A helical minibinder against a Methanosphaera MarR-type protein

Target, an HTH marR-type domain-containing protein from Methanosphaera (possibly a single domain of it): MAHKHDKIIANYKSIGDLSSILSNSREDYILDHLNIHLHKGQLKLLEKIKKEQKPHHKAIRMKKYKELMNNDEATPEHFELHQKIFINKIKKLENKGLIKADFEVDLLPYEVEFTEKGKEILNEIDVLKQKWEDEIFKDFEDKDKLLTYLQQVAPKAAKISYARIKKQKGVY

Starting binder, 74 residues: SESEIKKLFKQMIKIIKRFFKRLRSAIEEIAEDNDDDDEDDLLEDLQIAVKHFKQRALRKIMKVLKKFKKAIKQ

Folding the sequences together gives this model.
Amino acid sequence: MAHKHDKIIANYKSIGDLSSILSNSREDYILDHLNIHLHKGQLKLLEKIKKEQKPHHKAIRMKKYKELMNNDEATPEHFELHQKIFINKIKKLENKGLIKADFEVDLLPYEVEFTEKGKEILNEIDVLKQKWEDEIFKDFEDKDKLLTYLQQVAPKAAKISYARIKKQKGVY
Amino acid sequence: SESEIKKLFKQMIKIIKRFFKRLRSAIEEIAEDNDDDDEDDLLEDLQIAVKHFKQRALRKIMKVLKKFKKAIKQ
């Protein structure tokens, strides 16, 4: 039964479909081996918070927040609802002891800090990412060539995403 | 006057229809945006949405009922 599934995946012709399999596999590996129980949404939120701790990312988040406020599809009522839901998700991570959040800012919580437990979990996530990569590539001879090709392609994909955002709001 | 009463009734119907339309749209969006959450967290998000739109709709309905009461006395 495992051989049937492996043969199906090996015949995929879409780089996008194969990339999704890799991304999902890594997420599942982290969730299965992490010393604390998290669901996929919580893992993604922790990584988003980690990414947005850097000063330049805080500025980018403020700009995106202002763009959302000016979006014709985002009514004040709709924005308030999404803010309430987001705050509740942050509170659940705070209740797990992973973060401390300050909600006194008028904008989305930019004053989020990882606790010592949270930092330990982030480090564990990084270790599990490396272990997953080591496992799937242990018998793969040309990993460095694959990495080089991905380094050439990934920036082009990122430019497409940024070009769409810039065109919509005239930023950059 | 009867004409005013009919207009206020139509306003009340419009508020109720808008509430259900917005609630339905929010439920669909929350389910799509949070498909990675567990079932309990998704239910909690939906309860937040119901409460949010219910409170807003009730305020608007109460304003129309006040006008309706005034119009009946005319």
């Amino acid at each position: 039964m495992a051989h049937k599934h492996d043969k199906i995946i090996a015949n995929y012709k879409s780089i996008g479909d194969l990339s999704s399999i890799l991304s999902n596999s890594r997420e599942d590996y982290i969730l299965d081996h992490l010393n604390i129980h998290l669901h996929k949404g919580q893992l993604k939120l922790l990584e988003k918070i980690k990414k947005e701790q850097k000063p330049h990312h805080k500025a980018i988040r403020m700009k995106k927040y202002k763009e959302l406020m000016n979006n014709d599809e985002a009514t004040p009522e709709h924005f308030e609802l999404h803010q309430k839901i987001f705050i509740n998700k942050i509170k659940k991570l705070e209740n797990k002891g992973l973060i401390k959040a300050d909600f006194e800012v008028d904008l989305l919580p930019y004053e989020v800090e990882f606790t010592e437990k949270g930092k330990e979990i982030l480090n564990e996530i990084d270790v599990l990412k490396q272990k997953w990569e080591d496992e799937i590539f242990k018998d793969f001879e040309d990993k460095d060539k694959l990495l080089t090709y991905l380094q050439q392609v990934a920036p082009k994909a990122a430019k497409i995403s940024y070009a769409r955002i810039k065109k919509q709001k005239g930023v950059y | 006057s009867e004409s005013e009463i009919k207009k206020l009734f139509k306003q009340m119907i419009k508020i109720i229809k808008r509430f259900f339309k917005r609630l339905r749209s929010a439920i669909e969006e929350i389910a799509e945006d949070n498909d990675d959450d567990d079932e309990d967290d998704l239910l909690e998000d939906l309860q937040i949405a119901v409460k949010h739109f219910k409170q807003r709709a009730l305020r608007k309905i109460m304003k129309v009922l006040k006008k309706f009461k005034k119009a009946i006395k005319q």

The site lay mainly along a helical stretch of the target running from P76 to K92. That stretch offered acidic E77 and E80, histidines H78 and H82, hydrophobic L81 and I85, polar N88, and basic K84, K89 and K92. Loop residues T75 and H39 and a second helical segment (K40, G41, Q42, K44) completed it. The binder consisted of two helices joined by an acidic loop, and its starting sequence could not be placed on the target with confidence.

All structures and binding effects described here were computed, and none was measured. Each variant was made from, and compared with, the best design up to that point, called the template.

1. Against the starting sequence, the F53→Y, R56→F variant won on predicted affinity. The binder now settled into a defined pose, with Y53 of helix 2 resting on target L81 and F56 lying against target E77. Aromatic rings can cover both a leucine and the aliphatic stem of a glutamate, which may have helped seat the helix. There were no reliable earlier contacts to compare, and neither mutation could be credited separately. Both entered the template.

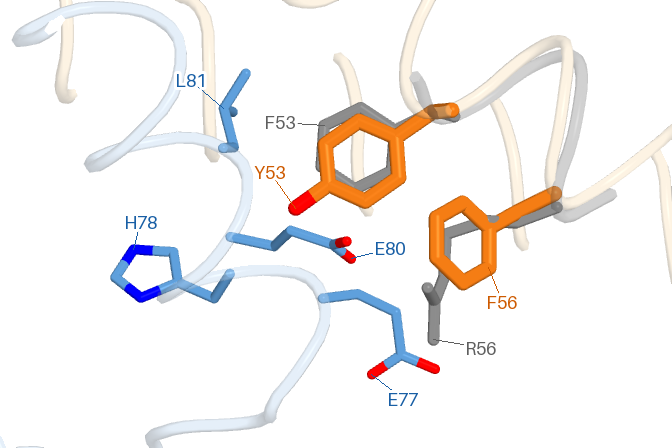
F53→Y and R56→F near target E77, H78, E80 and L81, with old side chains in gray, new ones in orange and target residues in blue. Only one of the repeated predictions is pictured each time, with dashes for its possible hydrogen bonds; only those that persist from model to model count as bonds in the text.

2. The modeled complex suggested that E29→D with Y53→D greatly loosened binding. In the template, binder E29 had hydrogen-bonded to target H78 and H82, and Y53 had covered target L81; the variant had no dependable pose at all. Aspartate is a methylene shorter than glutamate and may have fallen short of the histidines, while at position 53 it put a charge where a ring had met a leucine. Either could have been responsible, and the template was kept.

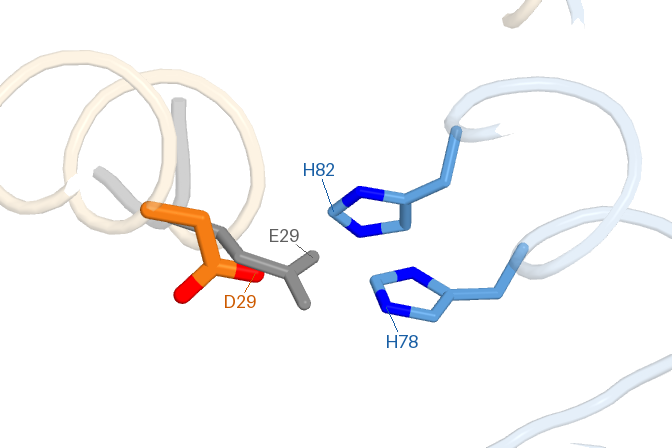
E29→D beside target H78 and H82.

3. For Q11→R, the predicted change in binding was essentially none. Neither glutamine nor arginine at this early position in helix 1 made lasting contact with the target, so the added charge apparently had nothing to act on. The mutation was not adopted at this point.

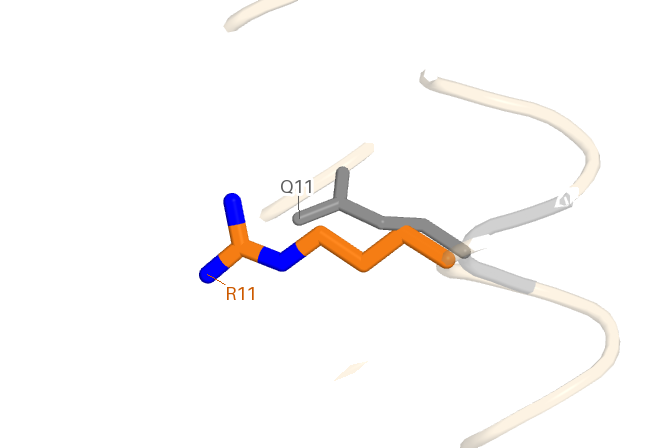
Q11→R, with the old binder laid onto the new pose and no target residue near enough to draw.

4. The D37→F, D38→S, I48→L variant was expected to bind more tightly than the template. In the binder's loop, D37 had touched target H39 and formed a salt bridge with K89, whereas F37 lay against G41, Q42 and K89. S38 met H39 as D38 had. On helix 2, I48 had touched target N88, but L48 reached L81, K84 and I85, and binder D45 also came against I85. Hydrogen bonds from binder D41 to H39 and from binder E44 to N88 disappeared. The added nonpolar contact seems to have outweighed the lost polar bonds, though the share of each mutation was unknown. All three were carried forward.

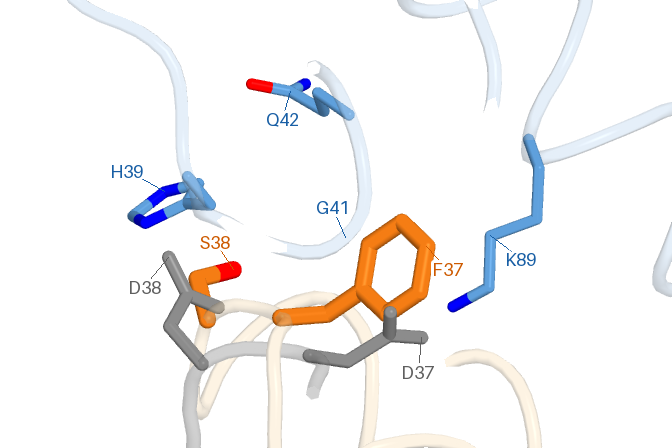
D37→F and D38→S among target H39, G41, Q42 and K89.

5. With H52→I on the binder, predicted affinity increased relative to the template. H52 had sat against target E77, E80 and L81, hydrogen-bonding to the E77 backbone and to K84. I52 kept the same close neighbors without those bonds, and binder F56 gained contact with target P76. Since this was a lone mutation, the gain belonged to it. A likely reading is that the leucine and the glutamate stems formed a largely nonpolar seat, better filled by isoleucine than by a polar ring. I52 joined the template.

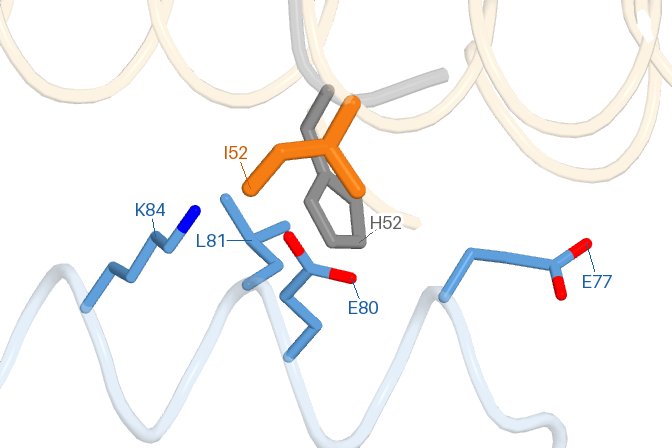
H52→I with target E77, E80, L81 and K84.

6. The K60→R, A71→V variant came out ahead of the template on predicted affinity. Binder K60 had only grazed target E77, while R60 formed a salt bridge with it; arginine's long reach and broad guanidinium group suit pairing with a carboxylate. Position 71 stayed clear of the target as either alanine or valine. The salt bridge was the more visible explanation, but an indirect effect of V71 was not excluded. Both were retained.

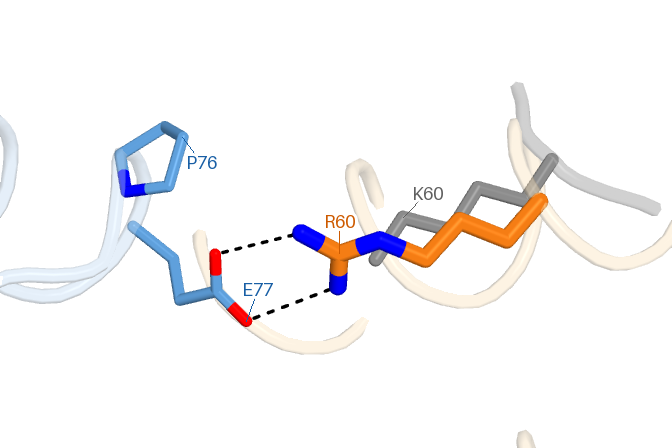
K60→R next to target P76 and E77.

7. Modeling suggested that Q11→R with D33→I tightened binding. Binder D33 had held no stable contact, whereas I33 leaned on target I85, extending the hydrophobic contact along helix 1. A hydrogen bond from binder E44 to target N88 was lost. R11 again stayed away from the target, and it had been neutral alone in variant 3, so I33 probably supplied the gain. The template took both mutations.

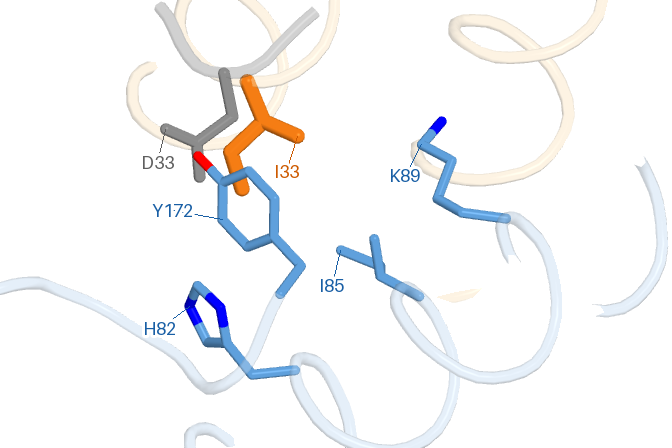
D33→I with target H82, I85, K89 and Y172.

8. The predicted change in binding for I33→S with S38→N was a decrease. S33 no longer reached target I85, while N38 touched target H39 as serine had. Binder I30 also left L81, N34 lost its hydrogen bond to K89, and F37 came off Q42. New contacts from binder D36 to target K44 and from binder D41 to H39 evidently did not compensate. A small polar residue at 33 may have let the end of helix 1 shift, although N38 could have contributed. Neither was kept.

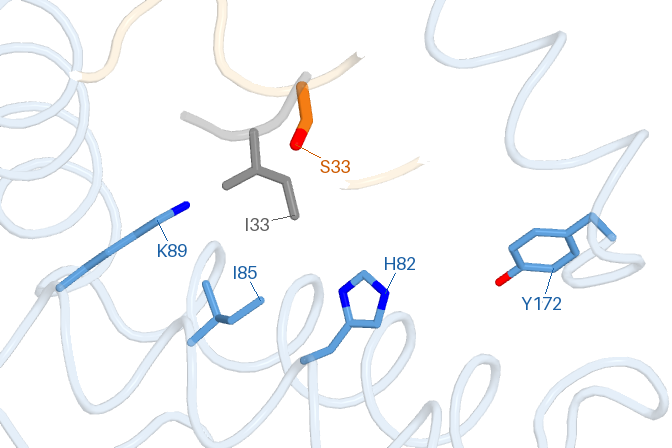
I33→S with target H82, I85, K89 and Y172.

9. The I33→M, F37→G variant was expected to bind less tightly than the template. M33 lay against target H82 instead of I85, and G37, with no side chain, gave up the phenylalanine's contacts with G41, Q42 and K89. Binder N34 and D45 lost their bonds to K89 and I30 lost L81, although binder E29 gained contact with H82 and D41 a hydrogen bond to H39. Glycine may have made the loop more mobile as well as removing surface, and methionine did not reproduce isoleucine's fit. The template stood.

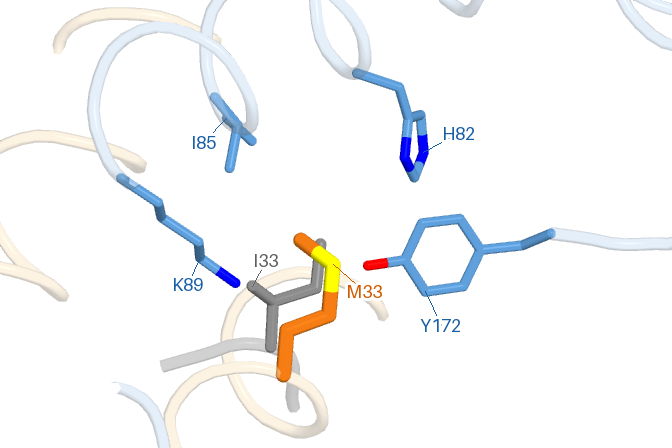
I33→M with target H82, I85, K89 and Y172.

10. With F56→A on the binder, predicted affinity roughly matched the template. F56 had covered target P76 and E77, and A56 kept only E77. Binder R22 lost its salt bridge to E77, L48 its contact with I85, and Y53 its contact with L81. The contacts did not explain why these losses cost so little, but the ring at 56 appeared dispensable in this template. With no gain from the change, F56 stayed.

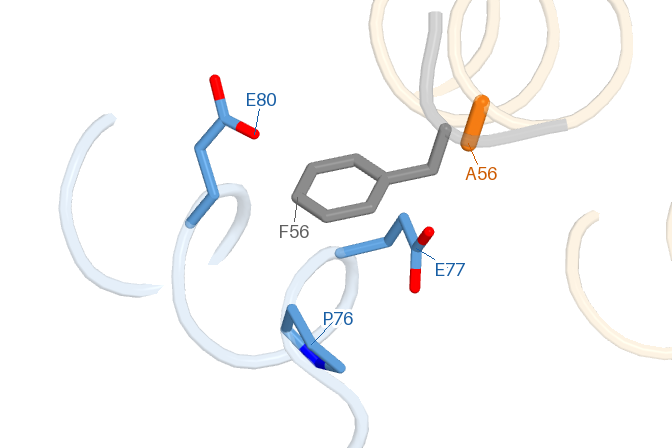
F56→A beside target P76, E77 and E80.

11. The N34→E, R60→K variant lost heavily to the template on predicted affinity. Binder N34 had hydrogen-bonded to target K89, and E34 made a salt bridge there instead. K60, however, failed to hold target E77 as R60 had, and binder I33 slipped off I85. The result agreed with the preference for arginine suggested by variant 6, but E34 may also have disturbed the neighboring I33. A new salt bridge was evidently no guarantee of improvement, and both mutations were dropped.

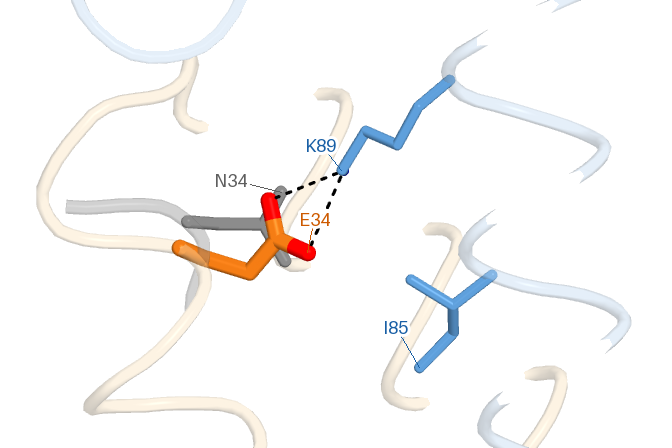
N34→E near target I85 and K89.

12. The modeled complex suggested that E32→R left binding about where it was. Neither side chain at this helix 1 position engaged the target persistently, which probably explains why reversing the charge was tolerated. Binder E29 gained contact with target H82 and I33 lost I85, so that contact could lapse without a clear penalty when the isoleucine itself remained. E32 was retained.

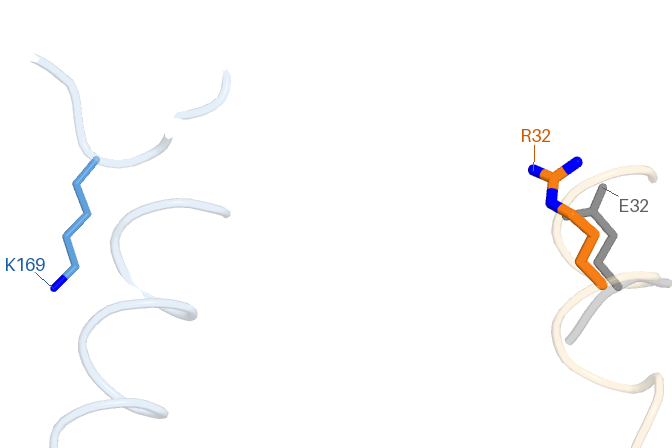
E32→R with target K169.

13. For E44→K with D45→E, the predicted change in binding was a large decrease. Binder E44 had formed a salt bridge with target K92, and binder D45 another with K89. The new lysine at 44 made no stable contact, and E45 still touched I85 but no longer paired with K89. On helix 1, I30 lost L81, I33 lost I85 and N34 lost K89. A positive charge facing target lysines was probably repelled, and the longer acid may have been poorly positioned despite keeping its charge. The template was unchanged.

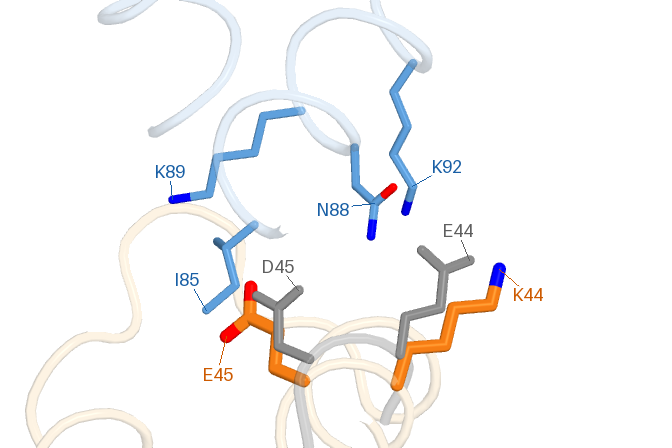
E44→K and D45→E facing target I85, N88, K89 and K92.

14. The D36→A, L48→M variant was expected to bind about as well as the template. Binder D36 had touched target K40, made a backbone hydrogen bond with G41 and formed a salt bridge with target K44. A36 lost the bridge, but stayed against K40 and made backbone bonds with both K40 and G41. M48 covered L81, K84 and I85 just as leucine had. Position 36 thus seemed able to work through its main chain, and position 48 to accept another flexible hydrophobic residue. Neither mutation was taken up.

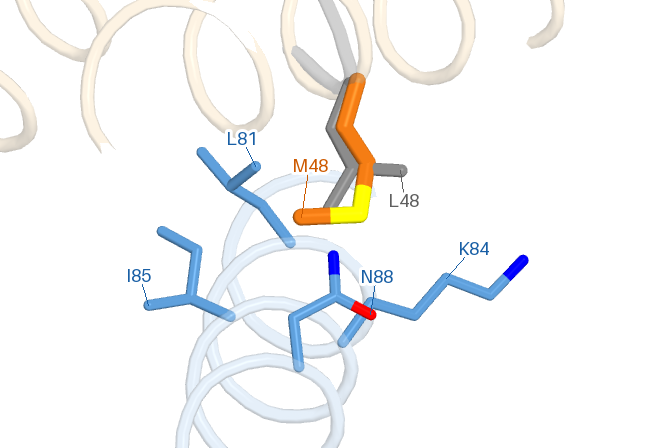
L48→M against target L81, K84, I85 and N88.

15. With E29→A and A49→E on the binder, predicted affinity fell far below the template's. The variant could not be reliably positioned on the target. Alanine could not supply the hydrogen bonds that E29 had made to target H78 and H82, and E49 put a larger, charged group where a methyl had met target L81. As in variant 2, removing E29 coincided with placing an acid by L81, so the two effects could not be separated. Both were discarded.

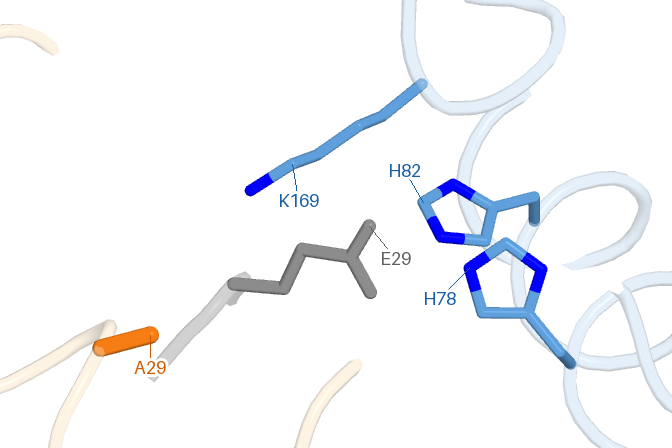
E29→A with target H78, H82 and K169, the variant laid onto the earlier design's pose.

16. The I33→T, D36→A variant trailed the template by a wide margin on predicted affinity. T33 lost target I85, and this time A36 held none of D36's contacts with target K40, G41 and K44. Binder I30 left L81, S38 left H39, and D45 lost its salt bridge to K89. Because A36 had been tolerated in variant 14, the smaller, more polar threonine was the likelier cause, though alanine may have been acceptable only while I33 supported the nearby loop. Neither was carried forward.

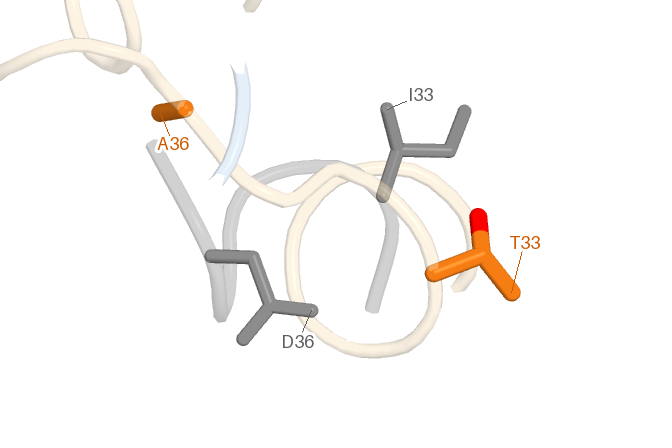
I33→T and D36→A, with the old binder laid onto the new pose and no target residue close enough to draw.

The best design overall was variant 7, which had a confidently modeled interface and was predicted to bind far better than the start. It carried Q11→R, D33→I, D37→F, D38→S, I48→L, H52→I, F53→Y, R56→F, K60→R and A71→V.

Final binder: SESEIKKLFKRMIKIIKRFFKRLRSAIEEIAEINDDFSEDDLLEDLQLAVKIYKQFALRRIMKVLKKFKKVIKQ

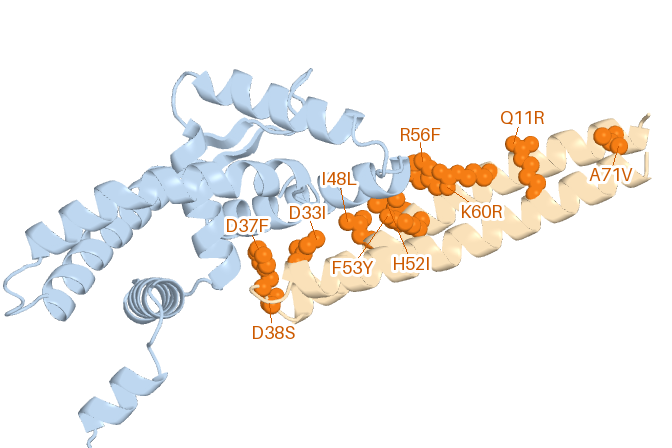
The whole final complex, with the target in pale blue, the binder in pale orange and side chains that differ from the start as orange spheres.

The predictions favored a nonpolar core over target L81 and I85, supplied by binder I30, I33, L48, A49, I52 and Y53. Isoleucine was preferred to histidine at 52, and every variant that replaced I33 fared worse, though each carried a second mutation. Leucine and methionine both appeared to serve at 48. In the loop, the favored arrangement had an aromatic residue at 37 against target G41, Q42 and K89, and the backbone of 36 bonded to G41.

Around that core, the favored design matched the target's polar groups. Binder R22 and R60 paired with E77, and E29 reached H78 and H82. Binder D41, E44 and D45 faced K89 and K92, with N34 also bonded to K89. Positions 11 and 32, and the ring at 56, mattered little when changed alone. With the caveat that they were tested only in pairs, the changes to avoid were acids at 49 or 53, a shorter side chain at 29, small polar residues at 33, glycine at 37 and lysine at 44. Even the charge-preserving swaps D45→E and R60→K appeared in variants predicted to bind much more weakly, which suggests that side-chain reach and shape mattered along with charge.